Student: The surface this antibody Fv covers is a mostly helical patch on a ribbon-helix-helix domain-containing protein from Alphaproteobacteria. Numbering runs sequentially along each chain.

The target is: MMCRILTRREHDRFLKVTRSIRIAGHSTSIRLEAAFWETLDDMATVEGVPRARLIEQLHYEAVERHGVATSLASMLRTVCLLYQQEKIRAAPSTAEAGLIRN

The starting design is: VH: QVHLEESGGGLVKPGGSLRLSCVASGFPFDLMYMSWIRQAPGKGLEWLSYISSDGRKTSNADSMKGRFTISRDNARSSLYLQVHSLRVEDTAVYYCARMNRIVQILPNLISHWGQGTLVTVSS VL: QSALTQPPSASGTPGQRVTISCSGSSSNIGRNSVHWYQQLPGTAPKLLIYSDDLRQSGVPDRFSGSRSGTSASLAISGLRSEDEADYYCAAWDSSSDSVVFGTGTKVTVL

Folding the sequences together gives this model.
């Protein structure tokens, strides 16, 4: 299991990617591992909004709720983790998945 | 401070129509989902609909049956509810509300409420 | 449609503890956070407790919440006359893609 996660195929998902977005009128650079950008893209699709808009919304809600913004990258990684955990919890069981496919 | 102010309520006969409005201030309106909730006199709260921050996604309670249309104008920081084919049972206070996130992994909550506008449907 | 079930009323004397139950199903409380709203007489509702047990800014720590299984609970300790209000639970319902409110509980301070 650990060996498969660290394979050459999965290694590309650890590579850092920097993207610029505008938040509150300022151009902001965000560096995240490619796997997190993939997760943010999936979230944006589910939400029905562009990724940059999703990030802007998440940033505003975090600042409003906690006052002082933590690292934007740290917050986004945490949100991605929570999103993936919820996807696993919501997935049909093996028996239910078998019935759906049959 | 977040402020939501509804208007457009009033007395209307059954079968009539109204357009409810809500003007928002104190937050970036175009980043937030918005919702309408109603409360009949002496009754509980009933959620009606939500609209995404850019207006492209909406959802309505089944009880609305296409009689209610939610919309927004981000340039005016305004939320609307068009109500058609009104019935006596639609008599209620209608609340404008700000909604924080509706993605499964984040709180789907009504964070702020207006004071409401009364719609009375009577012959 | 199907509201979350709450007792219609609850009462206590000043200083006592009052508990309000909220019962739902696997499609709402069973998988989604519960929020609580307070509605003082003649006013709009306001957020009291969110995400099961977190207090909104300005809410005294004598208000507490919990969620277990398909049920949730709001407790008011040290009851005061200003707590006399209607209380509503709410949760997202995944099967209907909507917010569902509880039936509401009127709290009376004797």
């Amino acid at each position: 299991m650990m060996c498969r996660i660290l394979t050459r195929r999965e290694h590309d998902r650890f590579l850092k990617v920097t993207r610029s977005i505008r938040i509150a009128g300022h151009s902001t650079s965000i560096r995240l591992e490619a796997a997190f950008w993939e997760t943010l893209d999936d979230m944006a699709t589910v939400e029905g909004v562009p990724r940059a808009r999703l990030i802007e919304q998440l940033h505003y809600e975090a600042v409003e709720r906690h006052g002082v913004a933590t690292s934007l990258a740290s917050m986004l990684r945490t949100v991605c983790l929570l999103y993936q955990q919820e996807k696993i919890r919501a997935a049909p069981s093996t028996a239910e998945a078998g019935l759906i496919r049959n | 401070q977040v402020h939501l102010e509804e208007s457009g309520g009033g007395l209307v006969k059954p079968g009539g129509s109204l357009r409810l409005s809500c003007v928002a201030s104190g937050f970036p309106f175009d980043l937030m989902y918005m919702s309408w909730i109603r409360q009949a006199p002496g009754k509980g709260l009933e959620w009606l609909s939500y609209i995404s921050s850019d207006g492209r996604k909406t959802s309505n309670a089944d009880s609305m049956k296409g009689r209610f249309t939610i919309s927004r104008d981000n340039a005016r920081s305004s939320l609307y509810l068009q109500v058609h084919s009104l019935r006596v049972e639609d008599t209620a206070v209608y609340y404008c509300a700000r909604m924080n996130r509706i993605v499964q992994i984040l709180p789907n909550l009504i964070s702020h409420w207006g004071q409401g506008t009364l719609v009375t449907v009577s012959s | 449609q199907s509201a979350l079930t709450q007792p219609p009323s609850a009462s206590g004397t000043p200083g006592q503890r009052v508990t309000i139950s909220c019962s739902g199903s696997s499609s709402n409380i069973g998988r989604n956070s519960v929020h609580w709203y307070q509605q003082l007489p003649g006013t709009a509702p306001k957020l009291l407790i969110y995400s099961d047990d977190l207090r909104q800014s300005g809410v005294p720590d004598r208000f507490s919440g919990s969620r277990s299984g398909t049920s949730a609970s709001l407790a008011i300790s040290g009851l005061r006359s200003e707590d006399e209000a209607d209380y509503y639970c709410a949760a997202w319902d995944s099967s209907s893609d909507s917010v569902v409110f509880g039936t509401g509980t009127k709290v009376t301070v004797l």

Tutor: Every structure and outcome here comes from a prediction model, with no binding measured.

Student: VH Pro28 rests against target Tyr60. What does isoleucine in its place do?

Tutor: Predicted affinity is far lower. The model cannot place the binder reliably, so no contacts explain why.

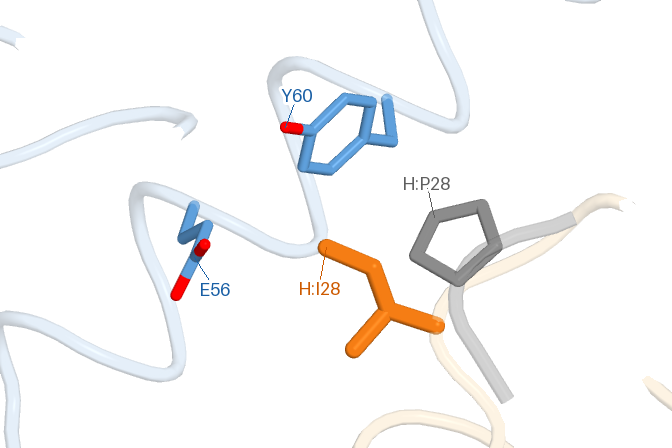
Isoleucine (orange) in place of VH Pro28 (gray), with target Glu56 and Tyr60 (blue). These views use one predicted model apiece and draw its polar contacts as dashes; the text goes by what most predictions agree on, which may be fewer bonds.

Student: And alanine in place of VL Tyr50, a framework residue lying against target Arg65?

Tutor: Predicted affinity hardly moves. Alanine makes no lasting contact, suggesting the ring contributes little.

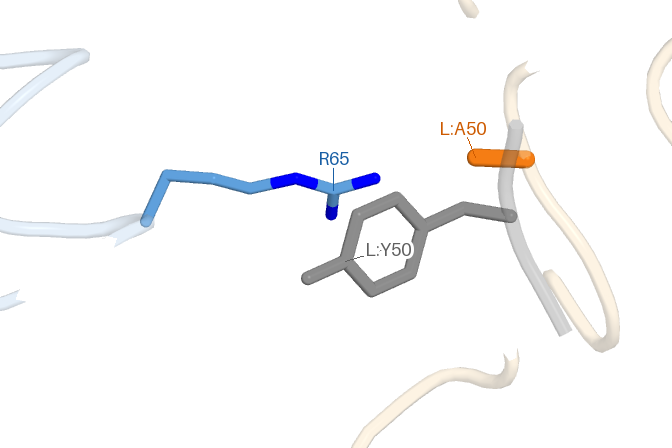
Alanine in place of VL Tyr50, with target Arg65.

Student: VH Ile105, in CDR-H3, grazes target Tyr83. What about leucine?

Tutor: By the model, that variant is about as likely to bind. Leucine settles against target Tyr83 and Glu86, while VL Arg31 trades its backbone hydrogen bond to target Arg89 for contact with Ala90. These changes may cancel.

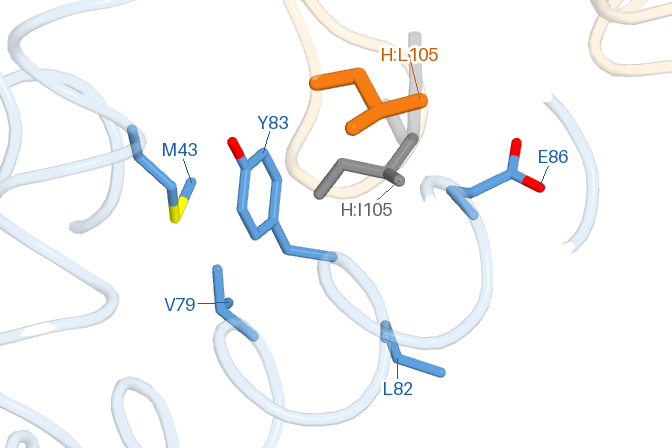
Leucine in place of VH Ile105, with target Met43, Val79, Leu82, Tyr83 and Glu86.

Student: Leucine in place of VL Gly30, which just brushes target Arg89 from CDR-L1?

Tutor: Predicted binding is much the same. Leucine finds no stable partner. VH Tyr33 gains a hydrogen bond to the backbone of target Glu47, while VL Tyr50 leaves target Arg65.

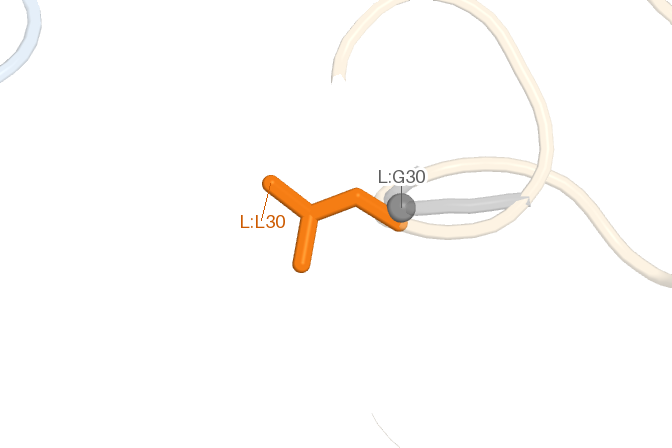
Leucine in place of VL Gly30, with the old binder laid onto the new pose.

Student: VH Met32, in CDR-H1, lies against target Tyr60 and Glu61. What if it becomes asparagine?

Tutor: That is predicted to diminish binding greatly, and no dependable pose emerges. A shorter, polar side chain probably cannot cover the tyrosine ring as methionine does.

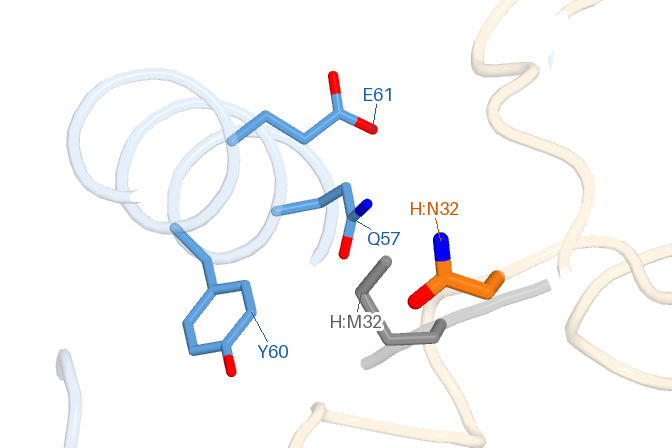
Asparagine in place of VH Met32, with target Gln57, Tyr60 and Glu61.

Student: Back beside target Tyr60, what about phenylalanine in place of VH Pro28?

Tutor: The model finds it far less likely to bind, with the pose uncertain. Perhaps this spot accommodates bulky hydrophobic groups poorly.

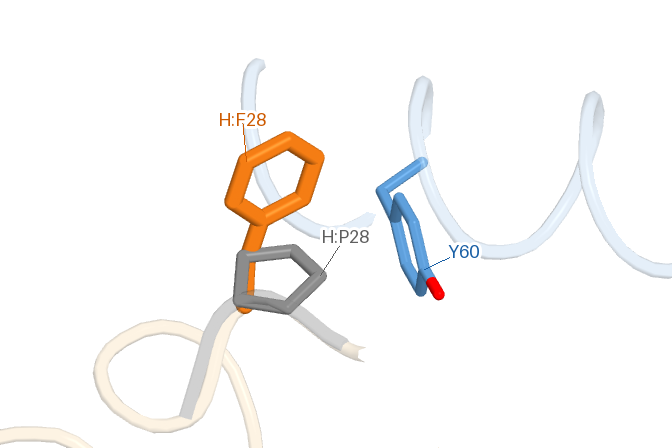
Phenylalanine in place of VH Pro28, laid onto the earlier pose, with target Tyr60.

Student: VH Asp30 hydrogen bonds through its backbone to target Arg53. What does glutamine do there?

Tutor: It leaves predicted affinity about level. The bond survives, presumably because it needs no particular side chain.

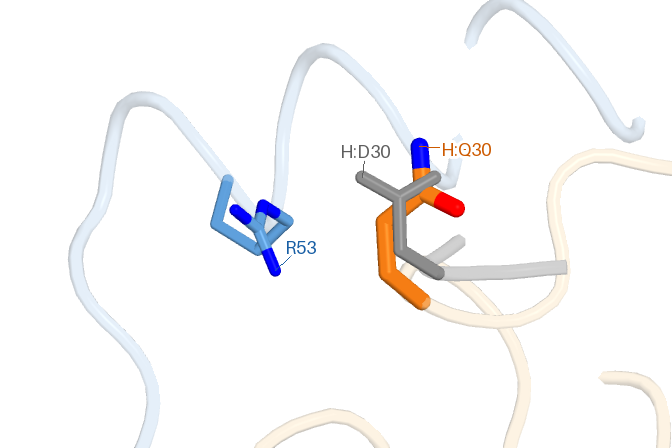
Glutamine in place of VH Asp30, with target Arg53.

Student: And aspartate in place of VL Arg31, whose backbone bonds to target Arg89?

Tutor: Predicted binding is essentially unchanged. The contact disappears and the charge reverses, so this position seems peripheral.

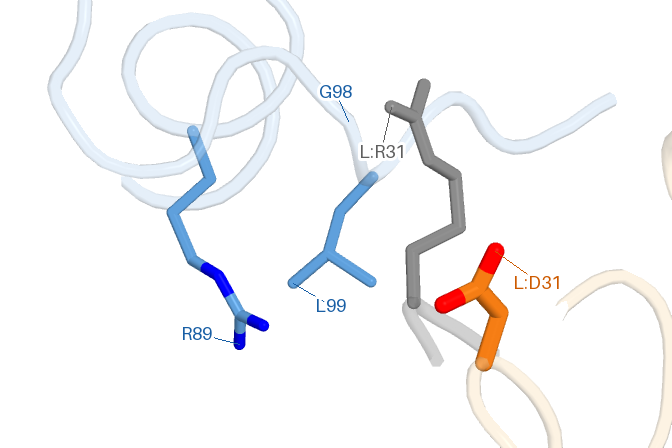
Aspartate in place of VL Arg31, with target Arg89, Gly98 and Leu99.

Student: VH Asp54, in CDR-H2, only skims target Gly48. What about asparagine?

Tutor: Predicted affinity is higher, and this variant replaces the start as the working design. Asparagine hydrogen bonds to the backbone of target Gly48, plausibly because its amide can donate to a carbonyl, which aspartate cannot. The binder also shifts: VH Arg101 forms a salt bridge with target Glu61, VH Ile102 meets target Arg65, and VH Ile105 reaches target Met43.

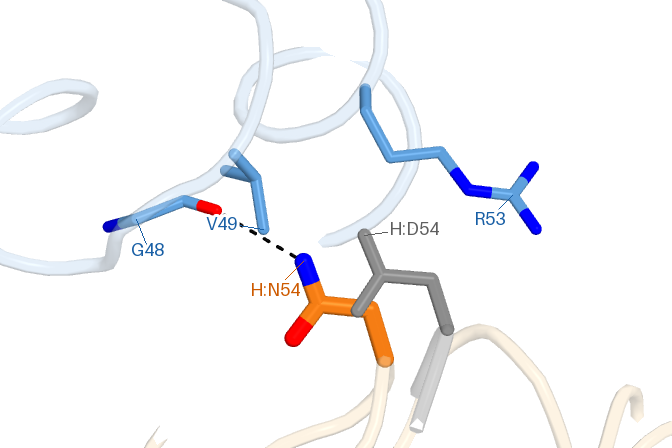
Asparagine in place of VH Asp54, with target Gly48, Val49 and Arg53.

Student: What about histidine in place of VH Asn100, which sits against target Glu61 in CDR-H3?

Tutor: It is predicted to boost binding greatly, and joins VH Asn54 in the working design. Histidine keeps the contact and adds a hydrogen bond to Glu61. As the pose moves, VH Lys57 bonds to the backbone of target Glu47, VH Arg98 bonds to target Tyr60, and VH Ile102 meets target Leu58, though VH Arg101 loses polar links to target Glu47, Gln57 and Glu61. A ring that both packs and donates to the carboxylate may seat the loop better.

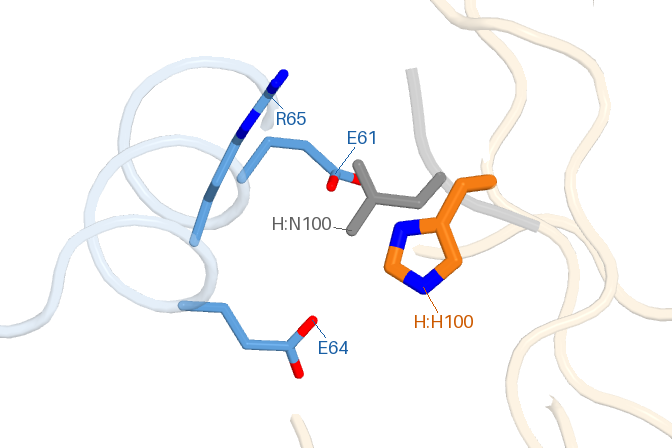
Histidine in place of VH Asn100, with target Glu61, Glu64 and Arg65.

Student: VH Arg98 now has that bond to target Tyr60 and a salt bridge with Glu64. Suppose phenylalanine takes its place?

Tutor: Predicted affinity is lower. Phenylalanine holds no steady contact, and VH Asp30 loses its backbone bond to target Arg53. The ring offers neither charge nor a donor, which likely explains the drop.

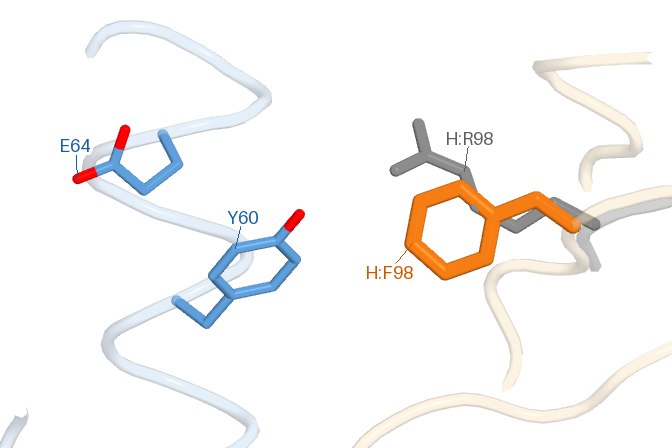
Phenylalanine in place of VH Arg98, with target Tyr60 and Glu64.

Student: And histidine in place of that same arginine?

Tutor: That variant is much less likely to bind, by the model. Histidine scarcely reaches target Tyr60 and Glu64, and VH Asp30 and Lys57 lose hydrogen bonds, despite gains elsewhere. It is probably too short and too weakly charged.

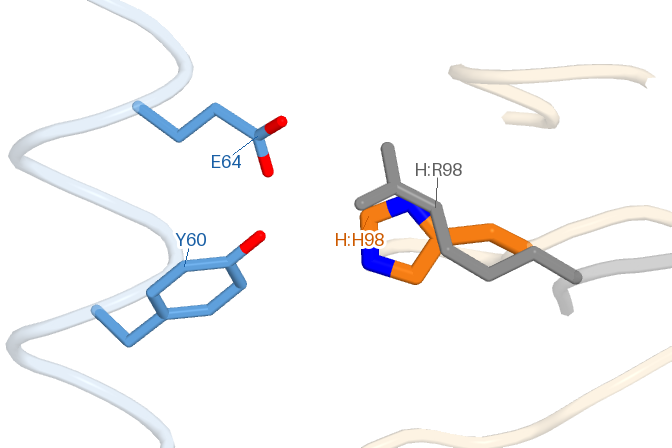
Histidine in place of VH Arg98, with target Tyr60 and Glu64.

Student: What about lysine in place of VH Pro28, still against target Tyr60?

Tutor: Predicted affinity holds about steady, so proline stays. Lysine lies against Tyr60 and bonds to it through the backbone, while VH Arg98 loses its bond to that tyrosine. A flexible chain may fit where isoleucine and phenylalanine do not, though those edits belong to a different working design.

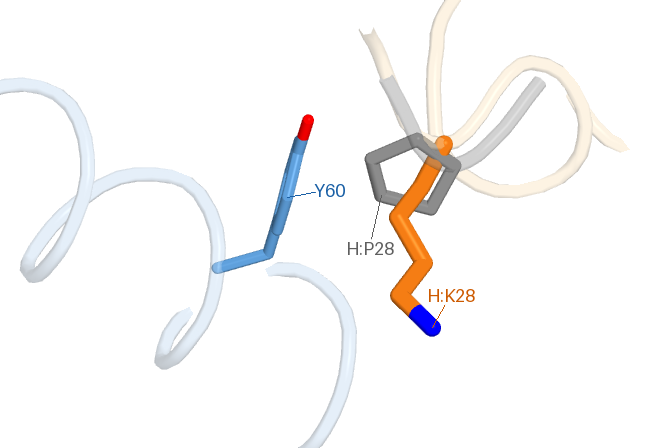
Lysine in place of VH Pro28, with target Tyr60.

Student: VH Arg101 now only brushes target Glu47. What does valine do?

Tutor: It sharply diminishes predicted binding. Valine brushes Glu47 too, and VH Lys57 loses its bond to that residue's backbone. The contacts do not really explain so large a fall.

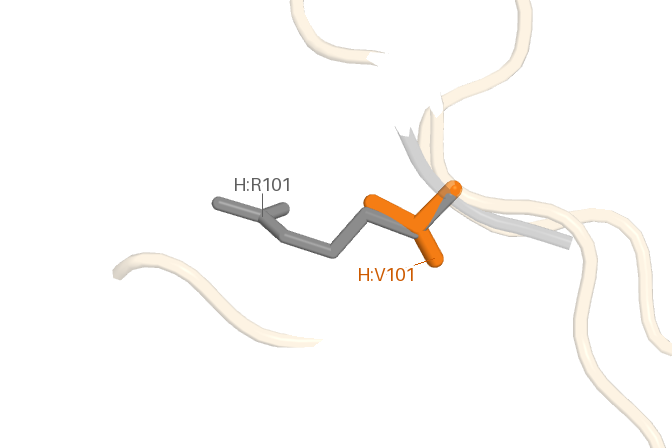
Valine in place of VH Arg101.

Student: Asparagine in place of VH Leu106, which leans on target Glu61?

Tutor: Predicted affinity is much lower. Asparagine contacts and hydrogen bonds to target Arg65 instead. VH His100 loses its bond to target Glu61, and VH Lys57 its bonds to the target backbone at Val46 and Glu47. Leucine may brace the arrangement those bonds need.

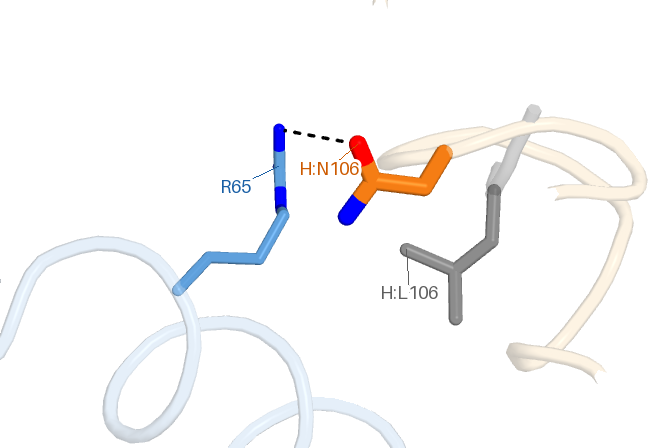
Asparagine in place of VH Leu106, with target Arg65 and the old binder laid onto the new pose.

Student: VH Ile105 now nestles among target Met43, Val79 and Tyr83. What about aspartate?

Tutor: By the model, binding is far less likely. Aspartate keeps no contact and the binder shifts, separating VH Ile102 from target Leu58 and VH Val103 from target Val46, and breaking the VH His100 bond to target Glu61. Burying a charge in this greasy patch is probably too costly.

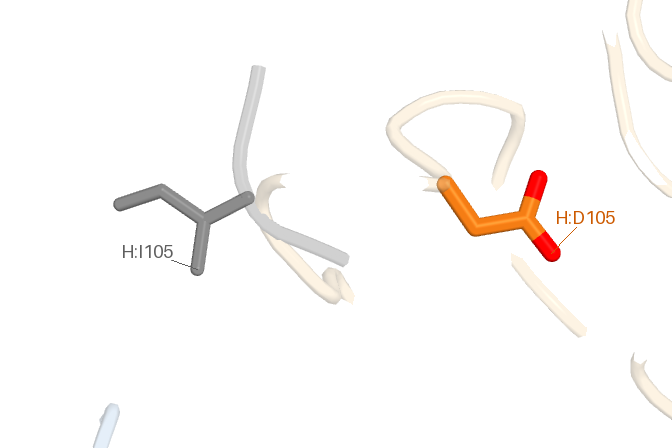
Aspartate in place of VH Ile105, with the old binder laid onto the new pose.

Student: And tyrosine in place of VH Arg98, the partner of target Tyr60 and Glu64?

Tutor: This edit is predicted to diminish binding severely. Tyrosine hydrogen bonds to Glu64, but the salt bridge is gone and the pose moves, costing VH Asp30, Leu31 and Ser53 contacts with target Arg53, Tyr60 and Gln57, respectively. A neutral donor apparently cannot replace arginine's charge and reach.

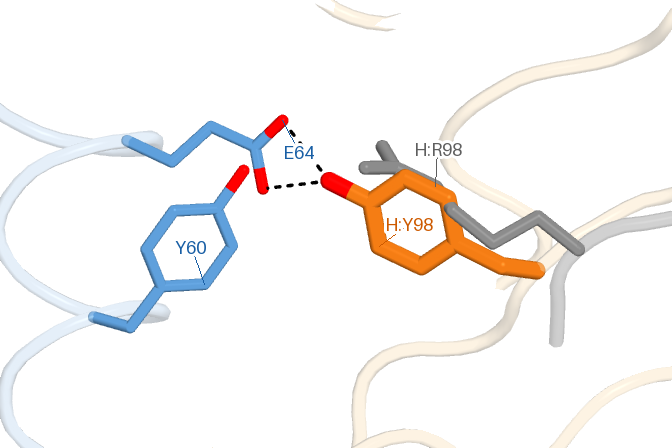
Tyrosine in place of VH Arg98, with target Tyr60 and Glu64.

Student: Which design comes out best overall?

Tutor: The one with asparagine in place of VH Asp54 and histidine in place of VH Asn100. Its predicted affinity is far higher than the start's, and its interface is confidently modelled.

Its sequence is: VH: QVHLEESGGGLVKPGGSLRLSCVASGFPFDLMYMSWIRQAPGKGLEWLSYISSNGRKTSNADSMKGRFTISRDNARSSLYLQVHSLRVEDTAVYYCARMHRIVQILPNLISHWGQGTLVTVSS VL: QSALTQPPSASGTPGQRVTISCSGSSSNIGRNSVHWYQQLPGTAPKLLIYSDDLRQSGVPDRFSGSRSGTSASLAISGLRSEDEADYYCAAWDSSSDSVVFGTGTKVTVL

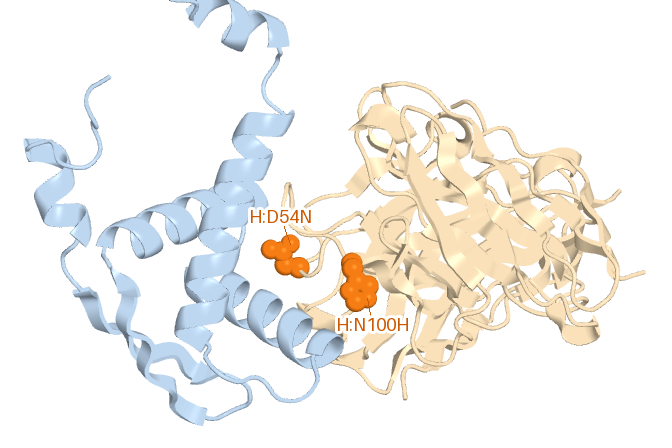
The final complex, with the target pale blue, the binder pale orange, and VH Asn54 and His100 as orange spheres.

Student: So what does this target want from a binder?

Tutor: The predictions favor an interface carried by VH, with donors facing the target's acids and backbone. VH Arg98 pairs with target Glu64, VH His100 with target Glu61, VH Tyr33 with target Glu47, and VH Asn54 and Lys57 with the target backbone from Val46 to Gly48.

They also favor nonpolar cover: VH Pro28, Leu31 and Met32 around target Tyr60, VH Ile102 on target Leu54 and Leu58, and an aliphatic side chain at VH 105 by target Met43, Val79 and Tyr83.

In VH, they argue against rings at 98, bulky hydrophobic groups at 28, short polar or charged residues at 32, 105 and 106, and valine at 101, however slight that arginine's contact looks. The VL positions edited appear to matter little.